The starting design is a 76-residue minibinder that lays two helices against a MerR-family DNA-binding transcriptional regulator from Actinomycetes.

Target: MRIGELSRASGVSNRSLRYYESQGLIRSTRSTGGWRDFDPSMIERVVMIQHLLAAGLSSFTISELLPCLDAAPEERTGVMEAVLEQEVHRLEAKRRDIDRELDVLQTLRRDLGESPRADLRESRNSTVEPTGKVDQGSWPAHPTSEER

Starting design: SGSVTEEEAEAAMKEAREKYKNGEITYEELAEGFRPFDDYYKAQEAEDEDEDEEEDEDSEEEFERIFKEFLKIIRR

Folding the sequences together gives this model.
């Protein structure tokens, strides 16, 4: 099929399909007339590429994985395993970061629940109009060994 | 003049893949370098769906910025 037909069937623009081809994610052959000719199986391939991109995989990562997935299991390489391991490691690190952020928020929420009025009062009462004191009031003490 | 063509970007992407194979850049550097390009083309699909994006000046500027950041990654 021609690139326009693949575009309509997959819901992906011609420009993105050219990008995918340049990155080795899809393949075409040249027709007698010189246009790109795509096998109909490329429809499912493009849909898979979109799903993998949406899952957070880069086009580079996808380009390393798809040829291996197309190959018979005995033709798969240790390169594929290394790429998958790196992606798992990257996602696990992001998950740990998210977990840390959640822990901080849950601790803060628990602390506010234990002292509801104190937290609200401290937040409101200590809020002075933050503007105004751009001169001396916003500095630490100037270089003098004023005090400690 | 100064705008980056898709062919220039593809040549740089090919250079980056070769550097990765040679161990000159890491997998993470290459994967992160490609991600802004992936996002750029995904955003273009939404505009192409409208079928009236003749105006590409902002897109060309963003593409050039993405390309320059990519070169910083691969030419260190």
């Amino acid at each position: 099929m021609r690139i326009g037909e693949l575009s309509r069937a997959s819901g992906v623009s011609n420009r993105s399909l050219r990008y995918y081809e340049s990155q080795g994610l899809i393949r075409s052959t040249r027709s007698t007339g010189g246009w790109r000719d795509f096998d109909p199986s490329m429809i499912e391939r493009v849909v898979m590429i979109q799903h993998l991109l949406a899952a957070g995989l880069s086009s580079f990562t996808i380009s390393e994985l798809l040829p291996c997935l197309d190959a018979a299991p005995e033709e798969r390489t240790g390169v594929m395993e290394a790429v998958l391991e790196q992606e798992v490691h990257r996602l696990e690190a992001k998950r740990r970061d998210i977990d840390r952020e959640l822990d901080v928020l849950q601790t803060l929420r628990r602390d506010l629940g234990e002292s509801p009025r104190a937290d609200l009062r401290e937040s409101r009462n200590s809020t002075v109009e933050p503007t105004g004191k751009v001169d001396q009031g916003s500095w630490p003490a100037h270089p003098t060994s004023e005090e400690r | 003049s100064g705008s980056v063509t898709e062919e220039e970007a593809e040549a740089a992407m090919k250079e980056a893949r070769e550097k990765y194979k040679n161990g000159e850049i890491t997998y993470e550097e290459l994967a992160e370098g490609f991600r802004p390009f992936d996002d750029y083309y995904k955003a273009q699909e939404a505009e192409d769906e409208d079928e009236d994006e003749e105006e590409d000046e902002d897109s060309e500027e963003e593409f050039e910025r993405i390309f320059k950041e990519f070169l910083k990654i691969i030419r260190r």

The binder's first helix reaches target R15, Y19, S22, Q23, F60 and S63. Its second runs from target E87 past F60, S59 and Y19 to the loop at V12 and S13. All structures and binding effects here are computed, not measured. Each design makes replacements in the binder and is compared with the best design so far.

What does R17→T do in the first helix, where the arginine hydrogen-bonds to target Q23 and S63?

Prediction: The design scores far below the start. T17 only grazes target F60, and the binder shifts, gaining salt bridges from E32 to target R90 and K94 while Y27 loses some packing. Threonine is probably too short to reach the arginine's partners.

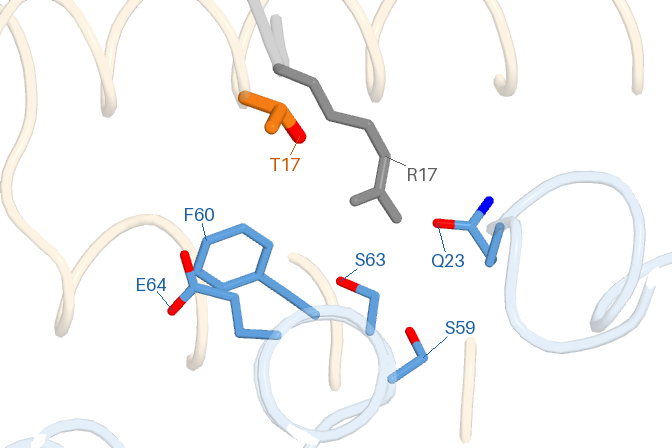
R17→T near target Q23, F60 and S63, with the old side chain gray, the new one orange and target residues blue. Throughout, dashed lines are the polar contacts of just the one model drawn; the text goes by what most predictions agree on, which may be fewer bonds.

How about E32→I + F37→H in the second helix? E32 has no lasting target contact, while F37 rests on target Y19.

Prediction: Binding is expected to be much weaker, and no reliable placement emerges. The more polar histidine may cover target Y19 poorly, but either replacement could be responsible.

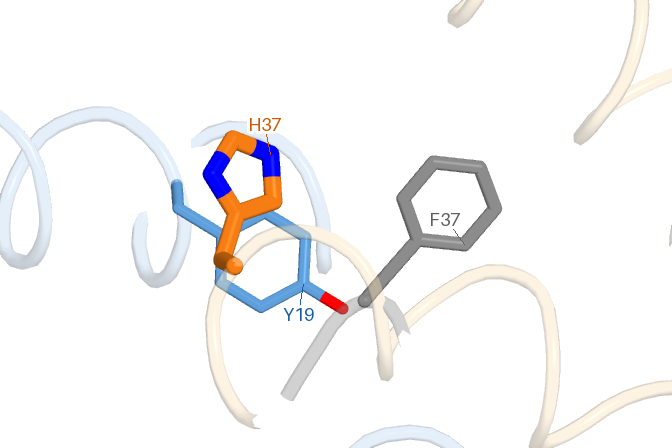
F37→H beside target Y19, overlaid on the earlier design's pose.

What follows from Y20→F, which removes the hydroxyl from a first-helix ring lying against target F60?

Prediction: The design scores about level with the start, which is retained. F20 keeps the same contact, suggesting that the hydroxyl adds little.

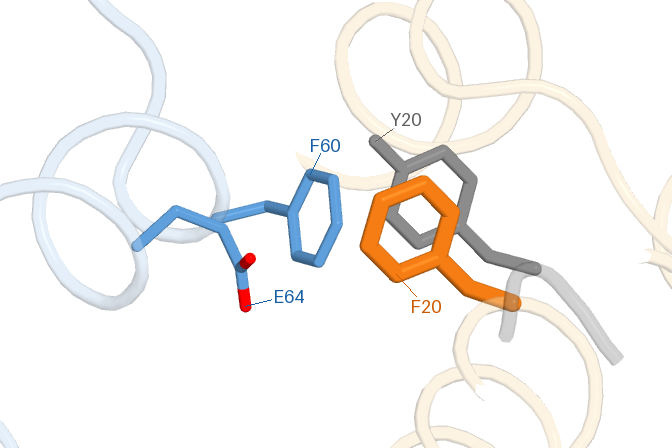
Y20→F near target F60 and E64.

What of R17→Q, a neutral amide in place of the arginine that links target Q23 and S63?

Prediction: It underperforms in silico. Q17 keeps the bond to target Q23 but not S63, and the binder shifts, parting Y27 from target V83. Glutamine is longer than threonine, yet apparently cannot span both partners.

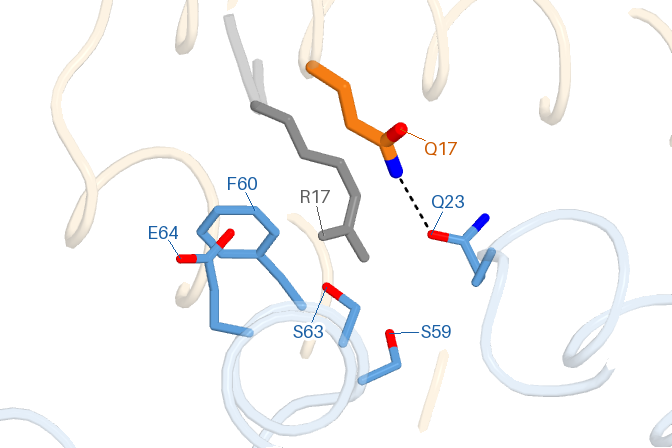
R17→Q near target Q23 and S63.

Where does D38→N + Y41→F lead? In the second helix, D38 touches target L53 and hydrogen-bonds to Y19 and to both side chain and backbone of S59. Y41 lies against target R15 and Y19.

Prediction: The pair comes out far behind, with no dependable pose. Asparagine keeps the size of aspartate but loses the charge and trades an acceptor for a donor, which may disrupt those bonds. The missing tyrosine hydroxyl could also matter.

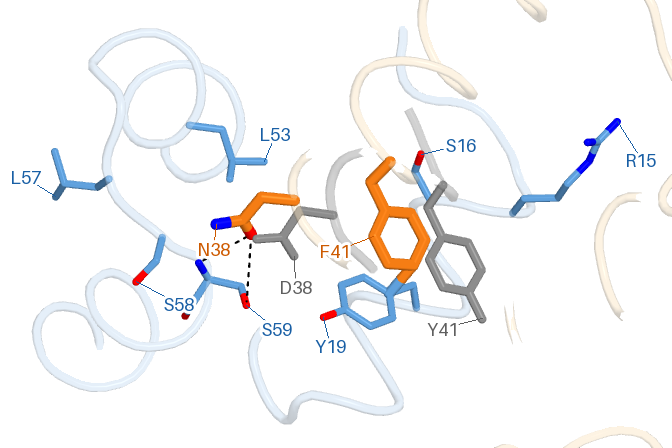
D38→N + Y41→F among target R15, Y19, L53 and S59.

What happens with E45→D, late in the second helix, where the glutamate touches target V12 and S13 and hydrogen-bonds to S16?

Prediction: This design comes out ahead and becomes the best design so far. The binder shifts, and D45 keeps the contacts with target V12 and S16 while adding hydrogen bonds to the side chain and backbone of S13. One methylene shorter, it seems to set its carboxylate more snugly against this loop.

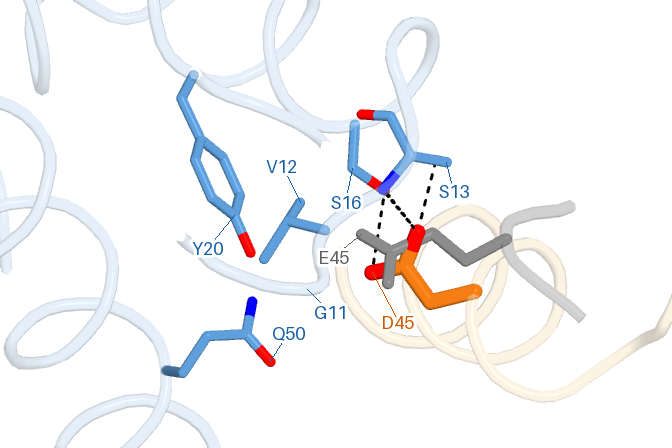
E45→D beside target V12, S13 and S16.

With D45 carried forward, how does D38→F fare? The aspartate bonds to target Y19 and S59 and touches L53 and S58.

Prediction: The replacement is expected to hurt badly, and the binder's position becomes uncertain. A phenyl ring cannot make those hydrogen bonds and probably crowds the site.

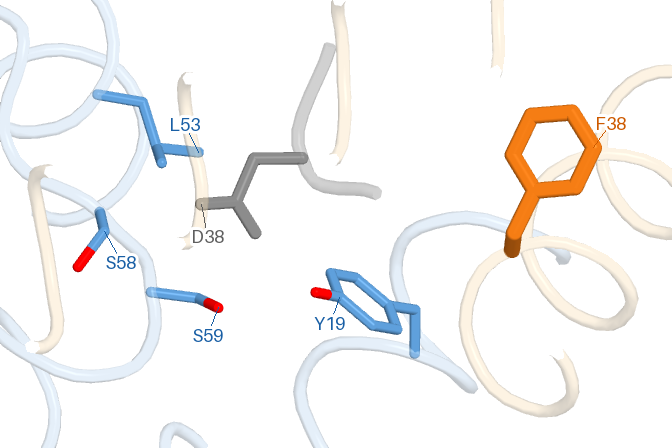
D38→F near target Y19, L53 and S59, overlaid on the earlier design's pose.

And F34→R, replacing a second-helix ring that rests against target Q23 and F60?

Prediction: Predicted binding is much weaker. R34 hydrogen-bonds to target Y19, Q23 and S59 but leaves F60, which binder R17 now touches. The new bonds likely fail to repay the lost aromatic packing and the cost of burying a charge.

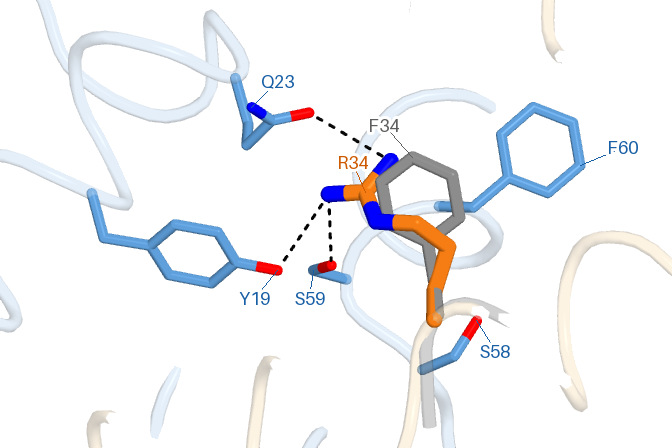
F34→R among target Y19, Q23, S59 and F60.

What about R35→S + Y41→L? In the second helix, R35 bonds to the backbone of target G56, close to the similarly charged R90. Y41 covers target R15 and Y19, and its backbone bonds to S16.

Prediction: The design scores far below the best design so far and has no trustworthy pose. Serine may fall short of target G56, and leucine lacks the flat aromatic face, though their effects cannot be separated.

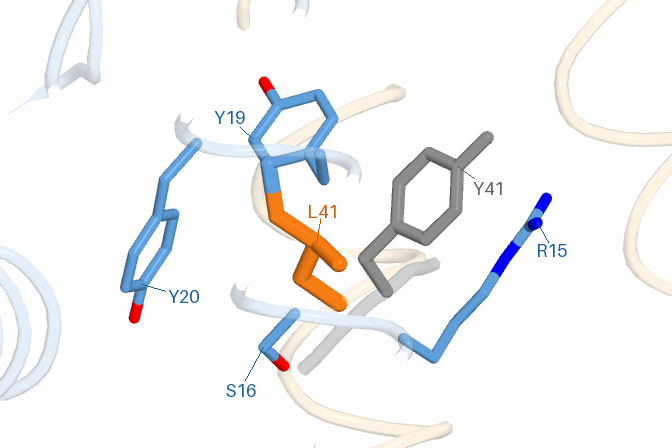
Y41→L near target R15, S16 and Y19.

How does R17→K + Y27→E turn out? R17 bonds to target Q23 and S63. Y27, early in the second helix, touches target F60, T61, V83 and Q86 and hydrogen-bonds to T61 and E87.

Prediction: The pair underperforms in silico. K17 keeps the bond to target Q23 and touches F60, but misses S63. E27 gives up the tyrosine's contacts and puts a negative charge near target E64. Both changes plausibly contribute.

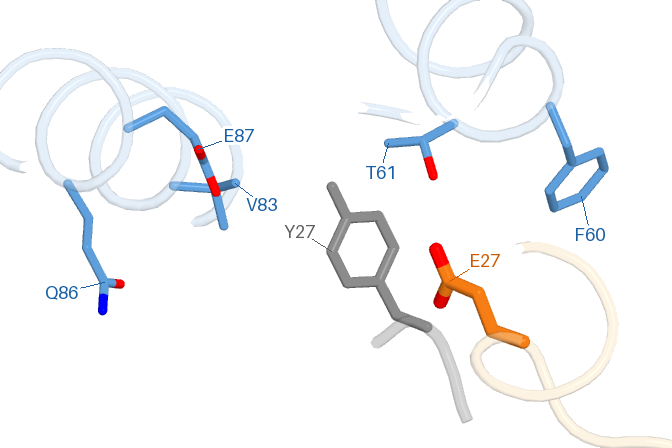
Y27→E near target F60, T61, Q86 and E87.

What comes of E32→F + R35→M? In the current pose, E32 forms a salt bridge with target R90, and R35 bonds to the backbone of target G56.

Prediction: These replacements are expected to hurt greatly, leaving the binding arrangement unresolved. Neither nonpolar side chain can stand in for the polar contact it removes, which may outweigh any relief of repulsion between binder R35 and target R90.

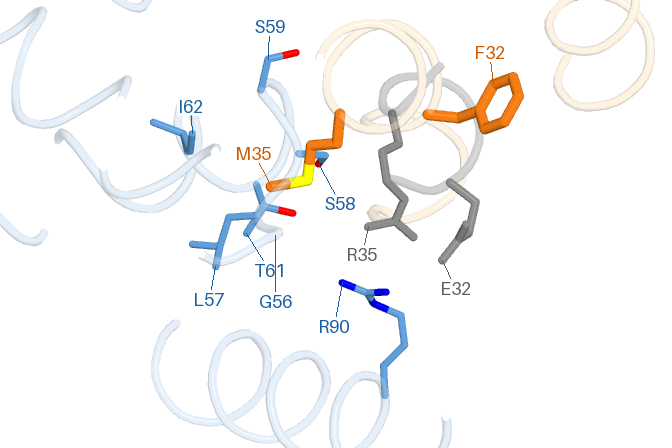
E32→F + R35→M near target G56 and R90, overlaid on the earlier design's pose.

What is the effect of R17→H + Y41→K, changing the arginine bonded to target Q23 and S63 and the ring over target R15 and Y19?

Prediction: The design falls far behind, without a credible pose. Histidine lacks arginine's reach, and lysine could be repelled by target R15, but neither is tested alone.

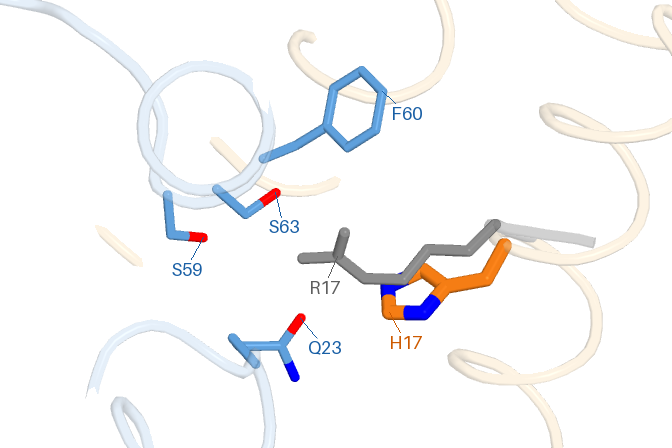
R17→H near target Q23 and S63, overlaid on the earlier design's pose.

What about Y41→E + E55→H? Y41 lies against target R15 and Y19, while E55, in the loop after the second helix, now forms a salt bridge with that same R15.

Prediction: Modelled binding is far weaker, and the binder has no well-defined placement. An acid might seem suited to target R15, but the pair removes both a ring and an existing salt bridge, and either loss could count.

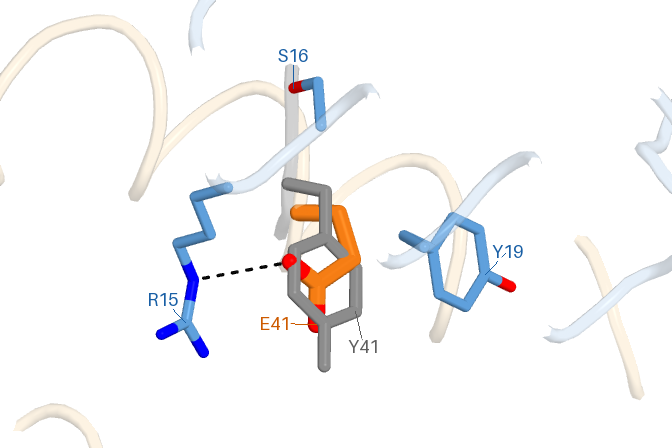
Y41→E near target R15, S16 and Y19.

Where does L30→M + E55→L land? L30, in the second helix, touches target F60, and E55 makes the salt bridge with target R15.

Prediction: It outperforms in silico and takes over as the best design so far. M30 still touches target F60, and L55 rests against target R15. Flexible methionine may fit the ring better, or leucine may suit the arginine's hydrocarbon stem. The credit cannot be divided, but that salt bridge appears dispensable here.

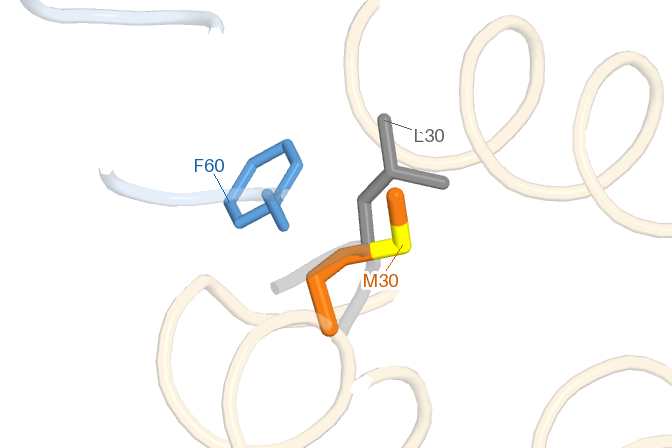
L30→M beside target F60.

With M30 and L55 carried forward, what does E32→K do? The glutamate now pairs with both target R90 and K94.

Prediction: The design scores below its parent. K32 finds no lasting partner, probably because reversing the charge turns attraction into repulsion.

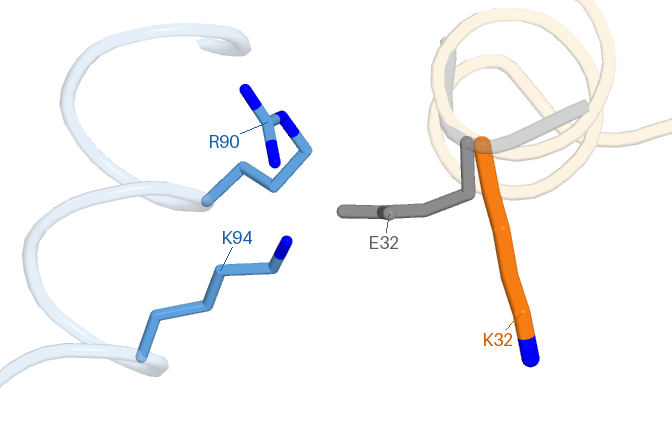
E32→K near target R90 and K94.

How does D38→N + E53→W fare? D38 bonds to target Y19 and S59, while E53, in the binder's loop, only brushes target R15.

Prediction: It comes out far behind, with no convincing pose. Both designs containing N38 fare this way, which points toward the lost carboxylate, though each carries another replacement.

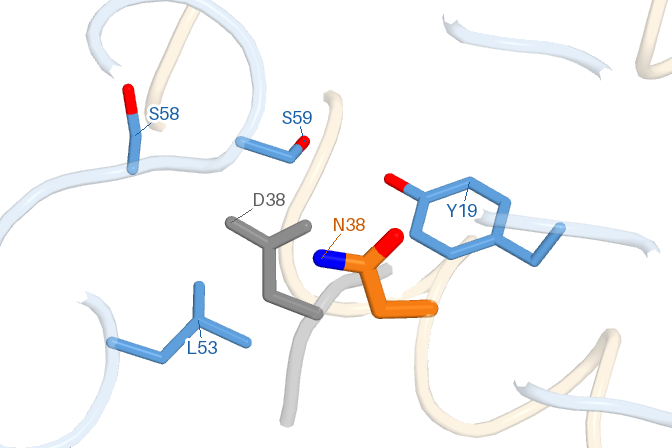
D38→N near target Y19, L53 and S59, overlaid on the earlier design's pose.

The best design overall carries L30→M + E45→D + E55→L. It scores above the start, and its interface is predicted with confidence.

Final design: SGSVTEEEAEAAMKEAREKYKNGEITYEEMAEGFRPFDDYYKAQDAEDEDEDEELDEDSEEEFERIFKEFLKIIRR

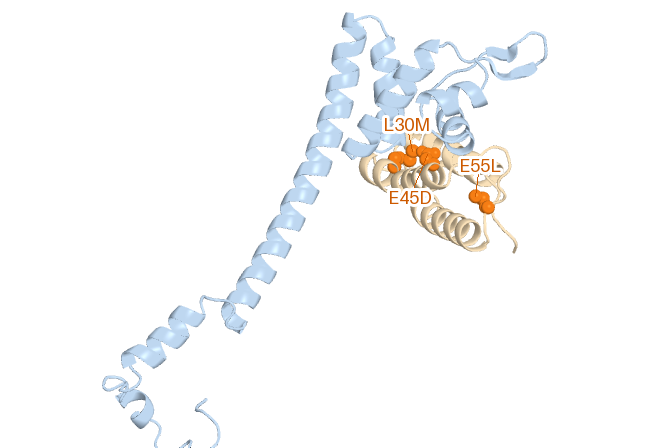
The final complex, with the target pale blue, the binder pale orange and the side chains that differ from the start as orange spheres.

The predictions favor nonpolar cover for target F60, supplied by binder F34, M30, Y27 and either tyrosine or phenylalanine at 20. They favor a long arginine at 17 for target Q23 and S63, a compact aspartate at 38 for target Y19 and S59, another at 45 for target S13 and S16, and an acid at 32 facing target R90 and K94. Evidence from paired replacements also supports keeping binder Y27, R35, F37 and Y41, and adopting M30 with L55.

They argue against shortening R17, putting a charge at 34 or bulk at 38, and reversing the charge at 32. Extra hydrogen bonds appear worthwhile when the surrounding packing is preserved.